# Changing a minibinder against a Spirochaeta thermophila radical SAM protein

The target is the radical SAM core domain-containing protein from Spirochaeta thermophila.

Target sequence: MSKAIRLGLVKTSLIDFPGMLSAVLFTGGCNLRCPYCHNPELVEGDPEDFLPWEEIRAFLTRRRGILKGVVFTGGEPLLKGFLPSLIEEVRGMGYACKLDTNGTLPQRLEEVLPLLDYVAVDFKTAPDLYHRVGGDTTGGEKVKESLGLVAQQGIPHEVRVTACPPIVDREVFSRMLEDLPEGIDHVVVAGFRPSVTLDPAYRGVAPYPPKELEEWKHLCEERGIRCSLRFHTPHEDDPL

Starting binder: NQREKNRKLLKKVLKRIKELGEEFTLERLDKILNEIEVDEDDEEEVKFFAGIAGSIIEAVTKYGFTPDEVREYLKKRFGQ

Computed backbone of the complex, before any changes:
Amino acid sequence: MSKAIRLGLVKTSLIDFPGMLSAVLFTGGCNLRCPYCHNPELVEGDPEDFLPWEEIRAFLTRRRGILKGVVFTGGEPLLKGFLPSLIEEVRGMGYACKLDTNGTLPQRLEEVLPLLDYVAVDFKTAPDLYHRVGGDTTGGEKVKESLGLVAQQGIPHEVRVTACPPIVDREVFSRMLEDLPEGIDHVVVAGFRPSVTLDPAYRGVAPYPPKELEEWKHLCEERGIRCSLRFHTPHEDDPL
Amino acid sequence: NQREKNRKLLKKVLKRIKELGEEFTLERLDKILNEIEVDEDDEEEVKFFAGIAGSIIEAVTKYGFTPDEVREYLKKRFGQ
Repeated sequence: MSKAIRLGLVKTSLIDFPGMLSAVLFTGGCNLRCPYCHNPELVEGDPEDFLPWEEIRAFLTRRRGILKGVVFTGGEPLLKGFLPSLIEEVRGMGYACKLDTNGTLPQRLEEVLPLLDYVAVDFKTAPDLYHRVGGDTTGGEKVKESLGLVAQQGIPHEVRVTACPPIVDREVFSRMLEDLPEGIDHVVVAGFRPSVTLDPAYRGVAPYPPKELEEWKHLCEERGIRCSLRFHTPHEDDPL
Repeated sequence: NQREKNRKLLKKVLKRIKELGEEFTLERLDKILNEIEVDEDDEEEVKFFAGIAGSIIEAVTKYGFTPDEVREYLKKRFGQ
């Protein structure tokens, strides 16, 4: 048994690594409490169906040359001290590596960025409003620092924003765009899906209509930032 | 035999793509493909399925194919 490292596994994904057939590895535990989170079991710890790393390693070894990428996601992968070693091992197998992060751990992000081929940073709301997602008073500043690191690294990236009405409205979104450093050139706006949420009160919240999200896309484009619209976040609606 | 398994697998994929109608997105295709059972111990079936999945990514993201064009693309590459 590999040292009690256990991860969730989605064996094949068309969508989690842009343009690349990939496997997805999920870590348990998160340092935020996004009310709209669709995977509350990842927030509290490791779900029962997580696999030992030895089993995942065997799977990835068998899939070399078939799958092209591996995505590290979950709750918040940067909480895990083992993450840099796992990324290095997966790179050693020949996989491209992508990290999904909430960006609240910029020092840990800085350590792994040179190992990555793609990074997605969740920008949950305006920096002064991070209490809306269970962040402490430093959460927003930490995310801005992480965005700066990503911009400096110059690798393929995206900044993801969930358009959840109680968390982000148009005015808040416009402020978030002003906080993006130069070098961030791709924003993904994900529509809110109320079907399963960490905070049950959010299941009664109506999502923004698509016409509203098109206006947010226009706001990005006015600033020279490419914007993609996504009607749900990957795997937040999928059972594990 | 493996050829028969591959034909059945392709047929399932093509049927599910046709059923999407106007909800044709890479996200919906990903969900469909993950619902299709593949014998994980059958390396040749896995390779065949991964080939289909990779071609779907290419068809949608690189070529911008419609649902009919994706189905024809897959038939041409995997159907014989």

All structures and outcomes here are computed predictions, and none has been checked by experiment.

## Mutant 1: Asp30Trp

Q: Asp30, in the binder's second helix, hydrogen-bonds to the backbone of target Leu14 and rests against Leu14 and Ile15. Is predicted binding lower or higher after Asp30Trp?

A: Much lower. The binder no longer has a reliable placement on the target. A bulky indole probably cannot fit where the short carboxylate meets the backbone.

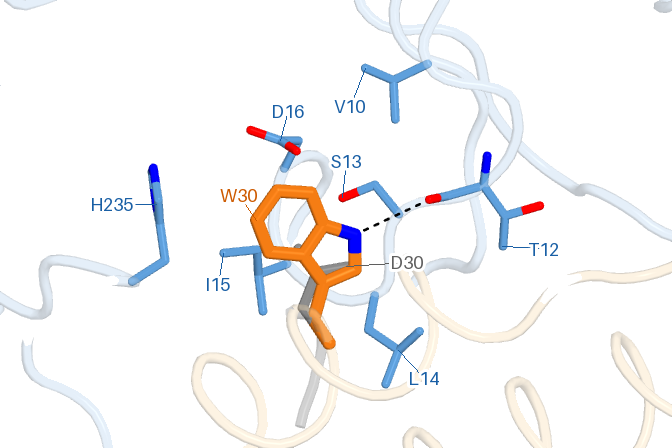
Asp30Trp near target Thr12, Ser13, Leu14 and Ile15, with the old side chain gray, the new one orange and target residues blue. Only one of the repeated predictions is pictured each time, with dashes for its possible hydrogen bonds; the text counts only contacts that most of the models share.

## Mutant 2: Ile56Arg

Q: Ile56, in the binder's third helix, only grazes target Leu14. Does Ile56Arg make this a better binder in the prediction?

A: No, a far worse one, with no dependable bound arrangement. Even a light contact can matter: a long, charged side chain may disturb the greasy surroundings of Leu14 or the binder's own core.

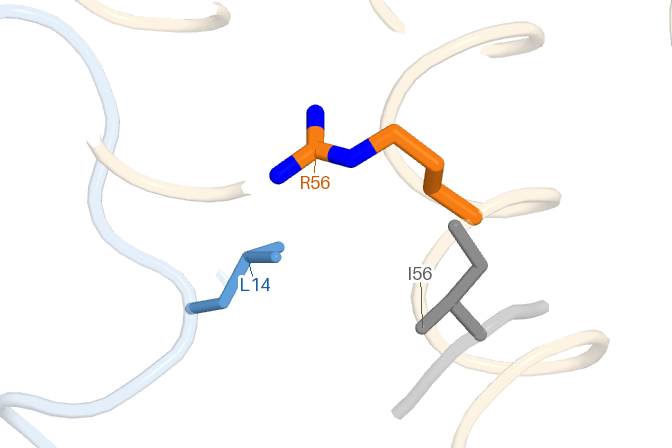
Ile56Arg beside target Leu14.

## Mutant 3: Leu26His + Lys31Glu + Glu40Leu

Q: In the binder, Leu26 lies against target Leu14 and Ile15, and Lys31 brushes target Asp238. Glu40, in a loop, touches target Lys11 and forms a salt bridge with Arg63. Should I expect this triple mutant to bind better or worse than the best design so far?

A: Worse; predicted binding drops sharply, and its position on the target becomes uncertain. Lost hydrophobic contact, repulsion from Asp238 and the missing salt bridge could each contribute.

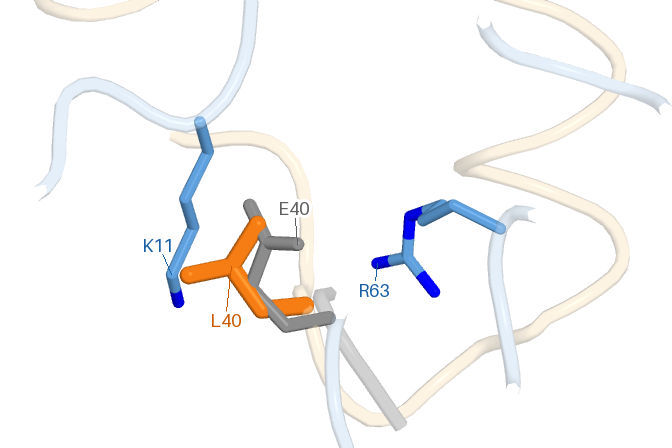
Glu40Leu near target Lys11 and Arg63, with the mutant laid onto the earlier design's pose.

## Mutant 4: Glu27Tyr + Leu33Met + Ile57Thr

Q: In the binder's second helix, Glu27 touches target Ile15 and Leu33 touches Leu14. Ile57, in the third, covers target Leu14, Gly19 and Leu21. Is predicted binding lost with these three changes?

A: Yes, it declines steeply. Tyr27 keeps Ile15 and hydrogen-bonds to target Arg230, and binder Phe49 gains contact with Thr12, but Met33 and Thr57 only skim Leu14. The thinner hydrophobic cover may outweigh those gains, though no single change can be blamed.

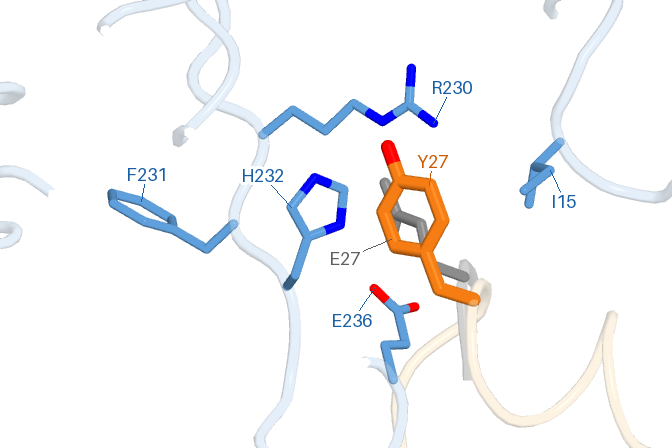
Glu27Tyr near target Ile15 and Arg230.

## Mutant 5: Asp30Val

Q: Binder Asp30 both touches target Leu14 and Ile15 and bonds to the Leu14 backbone. Is modelled binding lower or higher after Asp30Val?

A: Far lower, and no convincing complex emerges. Valine is small but has no side-chain hydrogen bond to offer, which suggests that this position needs polarity as well as a compact shape.

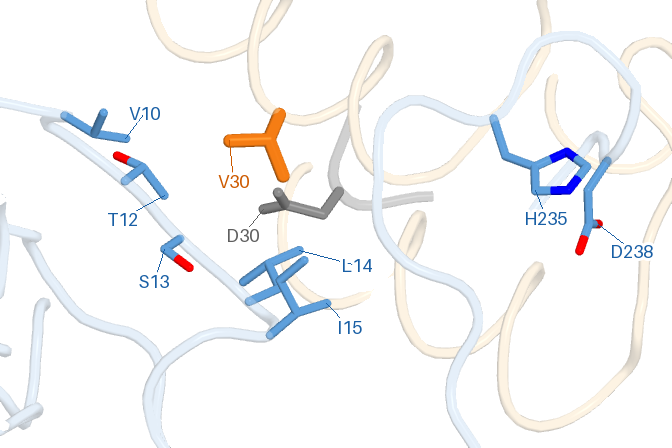
Asp30Val near target Thr12, Ser13, Leu14 and Ile15.

## Mutant 6: Asp30Ser + Val46Ile + Ala50Ile

Q: Besides replacing Asp30 and its bond to the target backbone, this mutant alters the binder's third helix, where Val46 leans on target Arg63 and Ala50 lightly meets Leu21 and Ile66. Is it predicted to be a better binder?

A: No, it's about the same, so the starting design stays. Ser30 keeps the backbone bond, probably through its hydroxyl, but loses Ile15. Both new isoleucines reach Ile66. Binder Asn34, Glu40 and Asp41 gain contacts with target Lys11, Phe59 and Arg62 respectively, while Ile57 loses Gly19. Gains and losses may cancel.

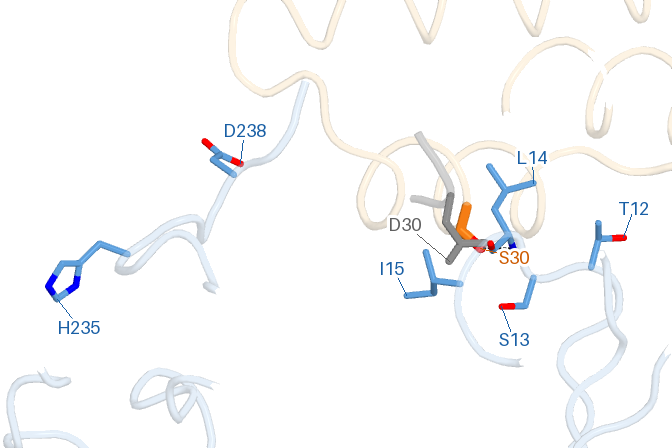
Asp30Ser near target Ser13, Leu14 and Ile15.

## Mutant 7: Asp30Asn

Q: I'm deciding whether to order Asp30Asn, which puts an amide in place of the binder carboxylate bonded to target Leu14. Is it expected to bind better or worse than the best design so far?

A: Worse; predicted binding drops. Asn30 keeps the backbone bond and touches both Leu14 and Ile15, so the contacts do not explain the decline.

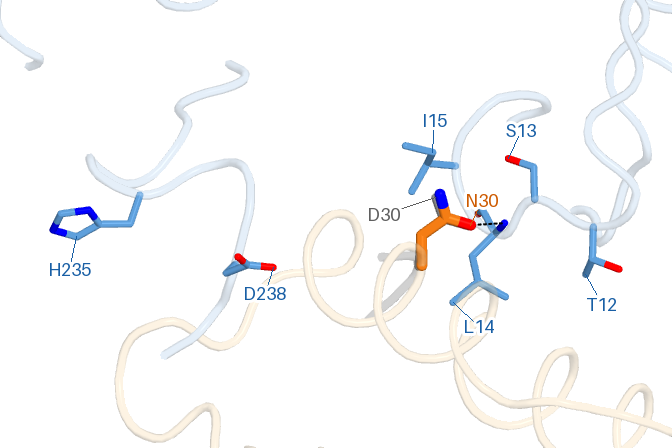
Asp30Asn near target Ser13, Leu14 and Ile15.

## Mutant 8: Lys31Phe + Lys47Ile + Ile57Val

Q: Binder Lys31 grazes target Asp238, Lys47 lies along Ile66, and Ile57 spans Leu14, Gly19 and Leu21. Is computed binding lost with this combination?

A: Yes, it declines greatly. Phe31 settles against target Asp238 and Pro239, and binder Arg28 forms a salt bridge with Asp238. However, Ile47 hardly reaches Ile66, and Val57 trades Leu21 for Met20. The shorter side chains may fit the hydrophobic surface less well, though their effects cannot be separated.

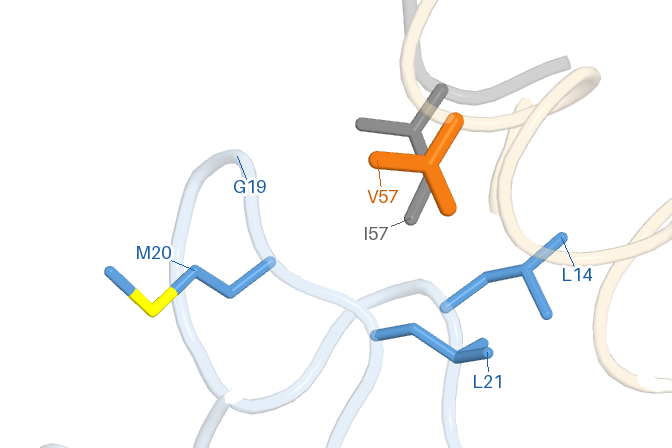
Ile57Val near target Leu14, Gly19, Met20 and Leu21.

## Mutant 9: Leu33Met

Q: Binder Leu33 sits against target Leu14. Is predicted binding lower or higher after Leu33Met alone?

A: Higher, and this becomes the best design so far. Met33 keeps the contact, and binder Ala53 now reaches Leu14 too. Flexible methionine may let the helices close more snugly around that leucine. The loss in mutant 4 therefore probably involved its other changes.

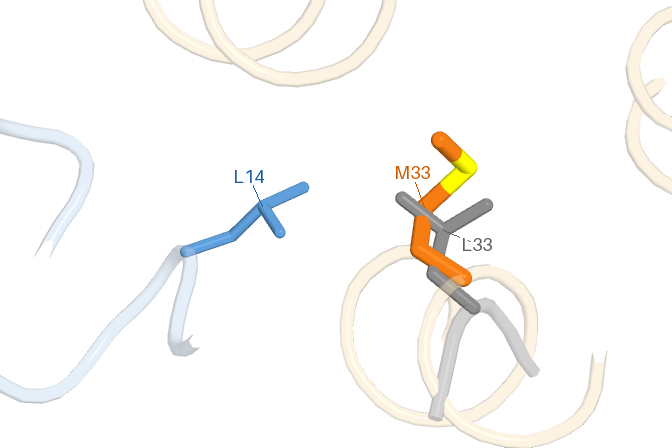
Leu33Met beside target Leu14.

## Mutant 10: Asp30Asn

Q: With Met33 in place, binder Asp30 still bonds to target Leu14 and touches Ile15. Does Asp30Asn make this design a better binder in the prediction?

A: No, it's essentially no different, and Asp30 stays. Asn30 again preserves the contacts. They do not show why the same change costs something in mutant 7 but not here.

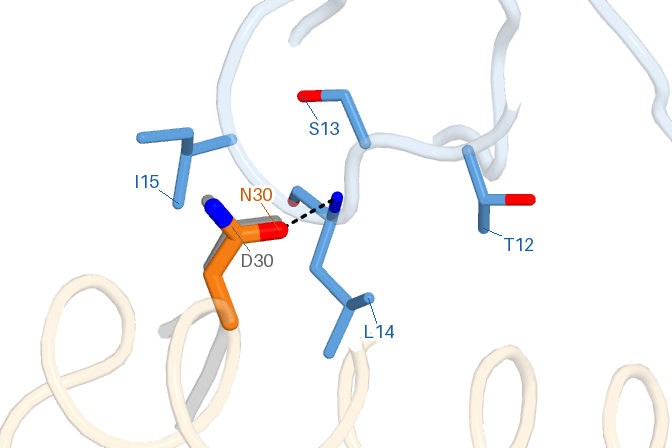
Asp30Asn near target Thr12, Ser13, Leu14 and Ile15.

## Mutant 11: Leu29Gly + Glu37Lys + Phe49Arg

Q: Binder Leu29, in the second helix, just brushes target Leu14, while Glu37 in the loop and Phe49 in the third helix make no lasting target contact. Would this mutant be expected to bind better or worse than the Leu33Met design?

A: Better; predicted binding improves, and all three changes join Met33 in the best design so far. Gly29 still brushes Leu14, Lys37 has no steady partner, and Arg49 grazes target Thr12. These faint contacts do not explain the gain, and no one change can take the credit.

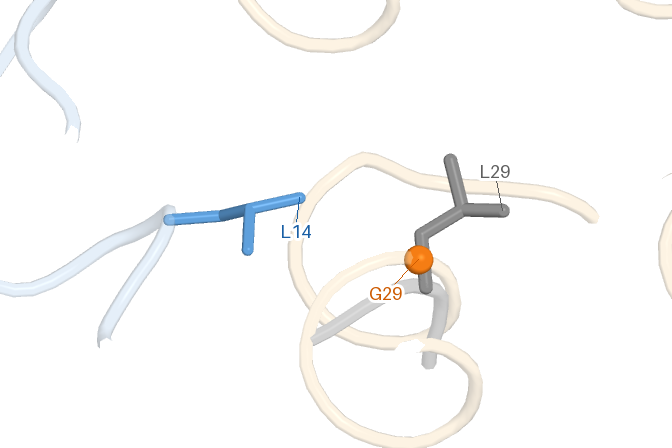
Leu29Gly beside target Leu14.

## Mutant 12: Ala53Tyr

Q: Ala53, in the binder's third helix, nestles against target Leu14 and Leu21. Is predicted binding lost with Ala53Tyr?

A: Yes, it declines. Tyr53 keeps only Leu14. Binder Met33 gains target Thr12 and Ser13, and Lys31 gains Glu236, but Leu26 loses Leu14 and Ile15, and Asn34 loses its hydrogen bond to the Thr12 backbone. The large ring seems to push the binder out of position.

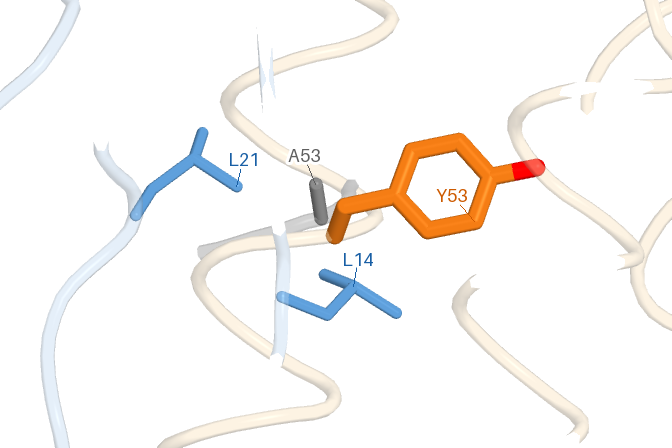
Ala53Tyr near target Leu14 and Leu21.

## Mutant 13: Ile57Tyr

Q: Binder Ile57 contacts target Leu14, Gly19 and Leu21. Is modelled binding lower or higher after Ile57Tyr?

A: Much lower. Tyr57 keeps Leu14 and Gly19 and adds a hydrogen bond to the Gly19 backbone, but gives up Leu21. The threonine and valine in earlier mutants also lose Leu21, suggesting that isoleucine's shape suits this patch particularly well.

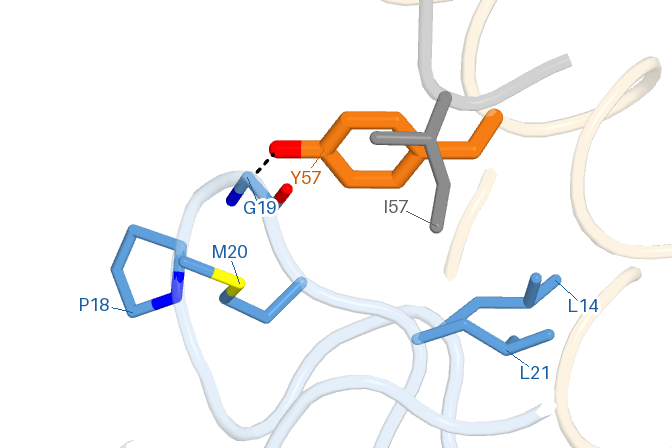
Ile57Tyr near target Leu14, Gly19, Met20 and Leu21.

## Mutant 14: Met33Lys

Q: Binder Met33 presses against target Leu14. Does Met33Lys make for a better binder in the prediction?

A: No, a much worse one, with no trustworthy placement. Lysine is long and flexible like methionine, but its charge is probably costly to bury beside a leucine.

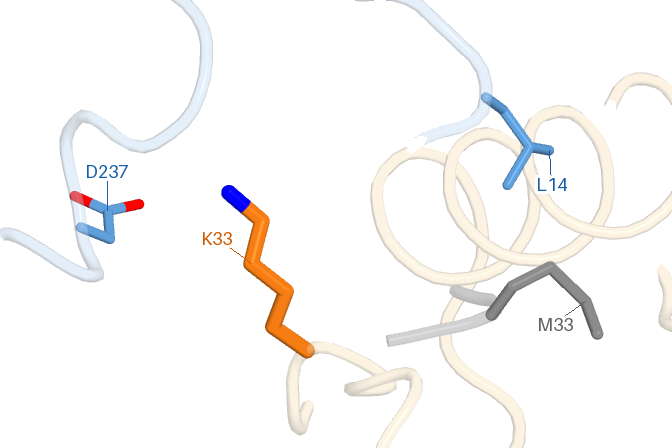
Met33Lys near target Leu14 and Asp237, with the mutant laid onto the earlier design's pose.

## Mutant 15: Leu26Lys + Glu40Leu + Ala53Gly

Q: Binder Leu26 covers target Leu14 and Ile15, Glu40 pairs with Arg63, and Ala53 touches Leu14 and Leu21. I'm deciding whether to order this mutant. Should it bind better or worse than the best design so far?

A: Worse; predicted binding drops heavily, and the bound arrangement is unresolved. A charge beside hydrophobic residues, a lost salt bridge and a helix-loosening glycine are all plausible causes.

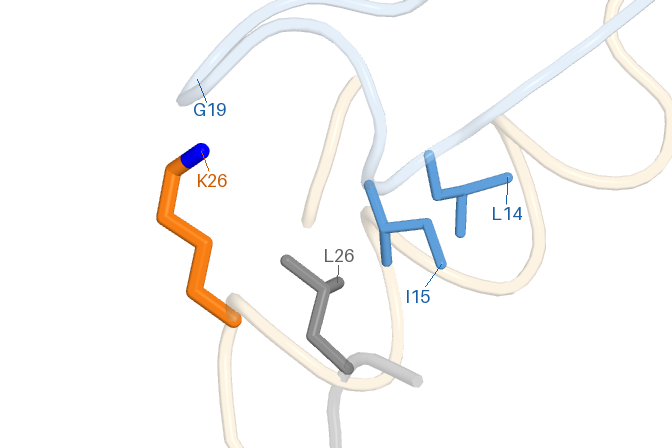
Leu26Lys near target Leu14, Ile15 and Gly19, with the mutant laid onto the earlier design's pose.

## What this target wants from a binder

The best design overall is mutant 11, carrying Leu29Gly + Leu33Met + Glu37Lys + Phe49Arg. It is predicted to bind far better than the start, with a confidently modelled interface.

Final binder: NQREKNRKLLKKVLKRIKELGEEFTLERGDKIMNEIKVDEDDEEEVKFRAGIAGSIIEAVTKYGFTPDEVREYLKKRFGQ

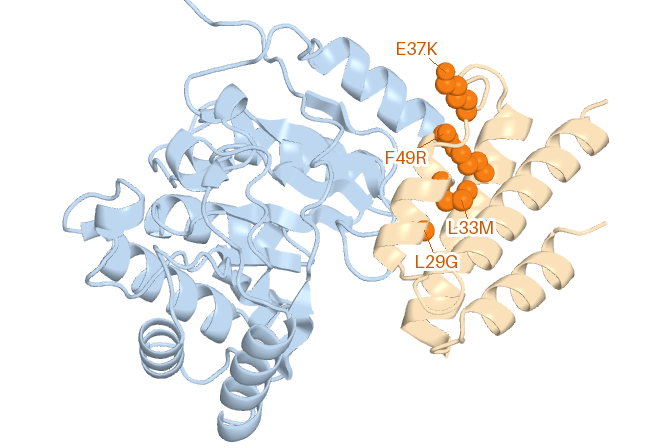
The whole final complex, with the target pale blue, the binder pale orange and side chains that differ from the start as orange spheres.

The predictions favor a close hydrophobic fit around target Leu14 and the nearby Ile15 and Leu21. The binder supplies it with Leu26, flexible Met33, small Ala53, Ile56 and Ile57. At binder position 30 they favor a compact polar side chain that bonds to the Leu14 backbone, with aspartate the most dependable.

Around that center, binder Glu27 touches Ile15, Asn34 bonds to the Thr12 backbone, Glu40 pairs with Arg63, and Val46 and Lys47 rest on Ile66. None of these is changed alone, so their individual worth is uncertain, as is that of Leu26.

The predictions disfavor positive charge at binder positions 33 and 56, nonpolar side chains at 30, and tyrosine at 53 or 57. They also discourage giving up the fit around Leu14 and Leu21 for an extra hydrogen bond or salt bridge.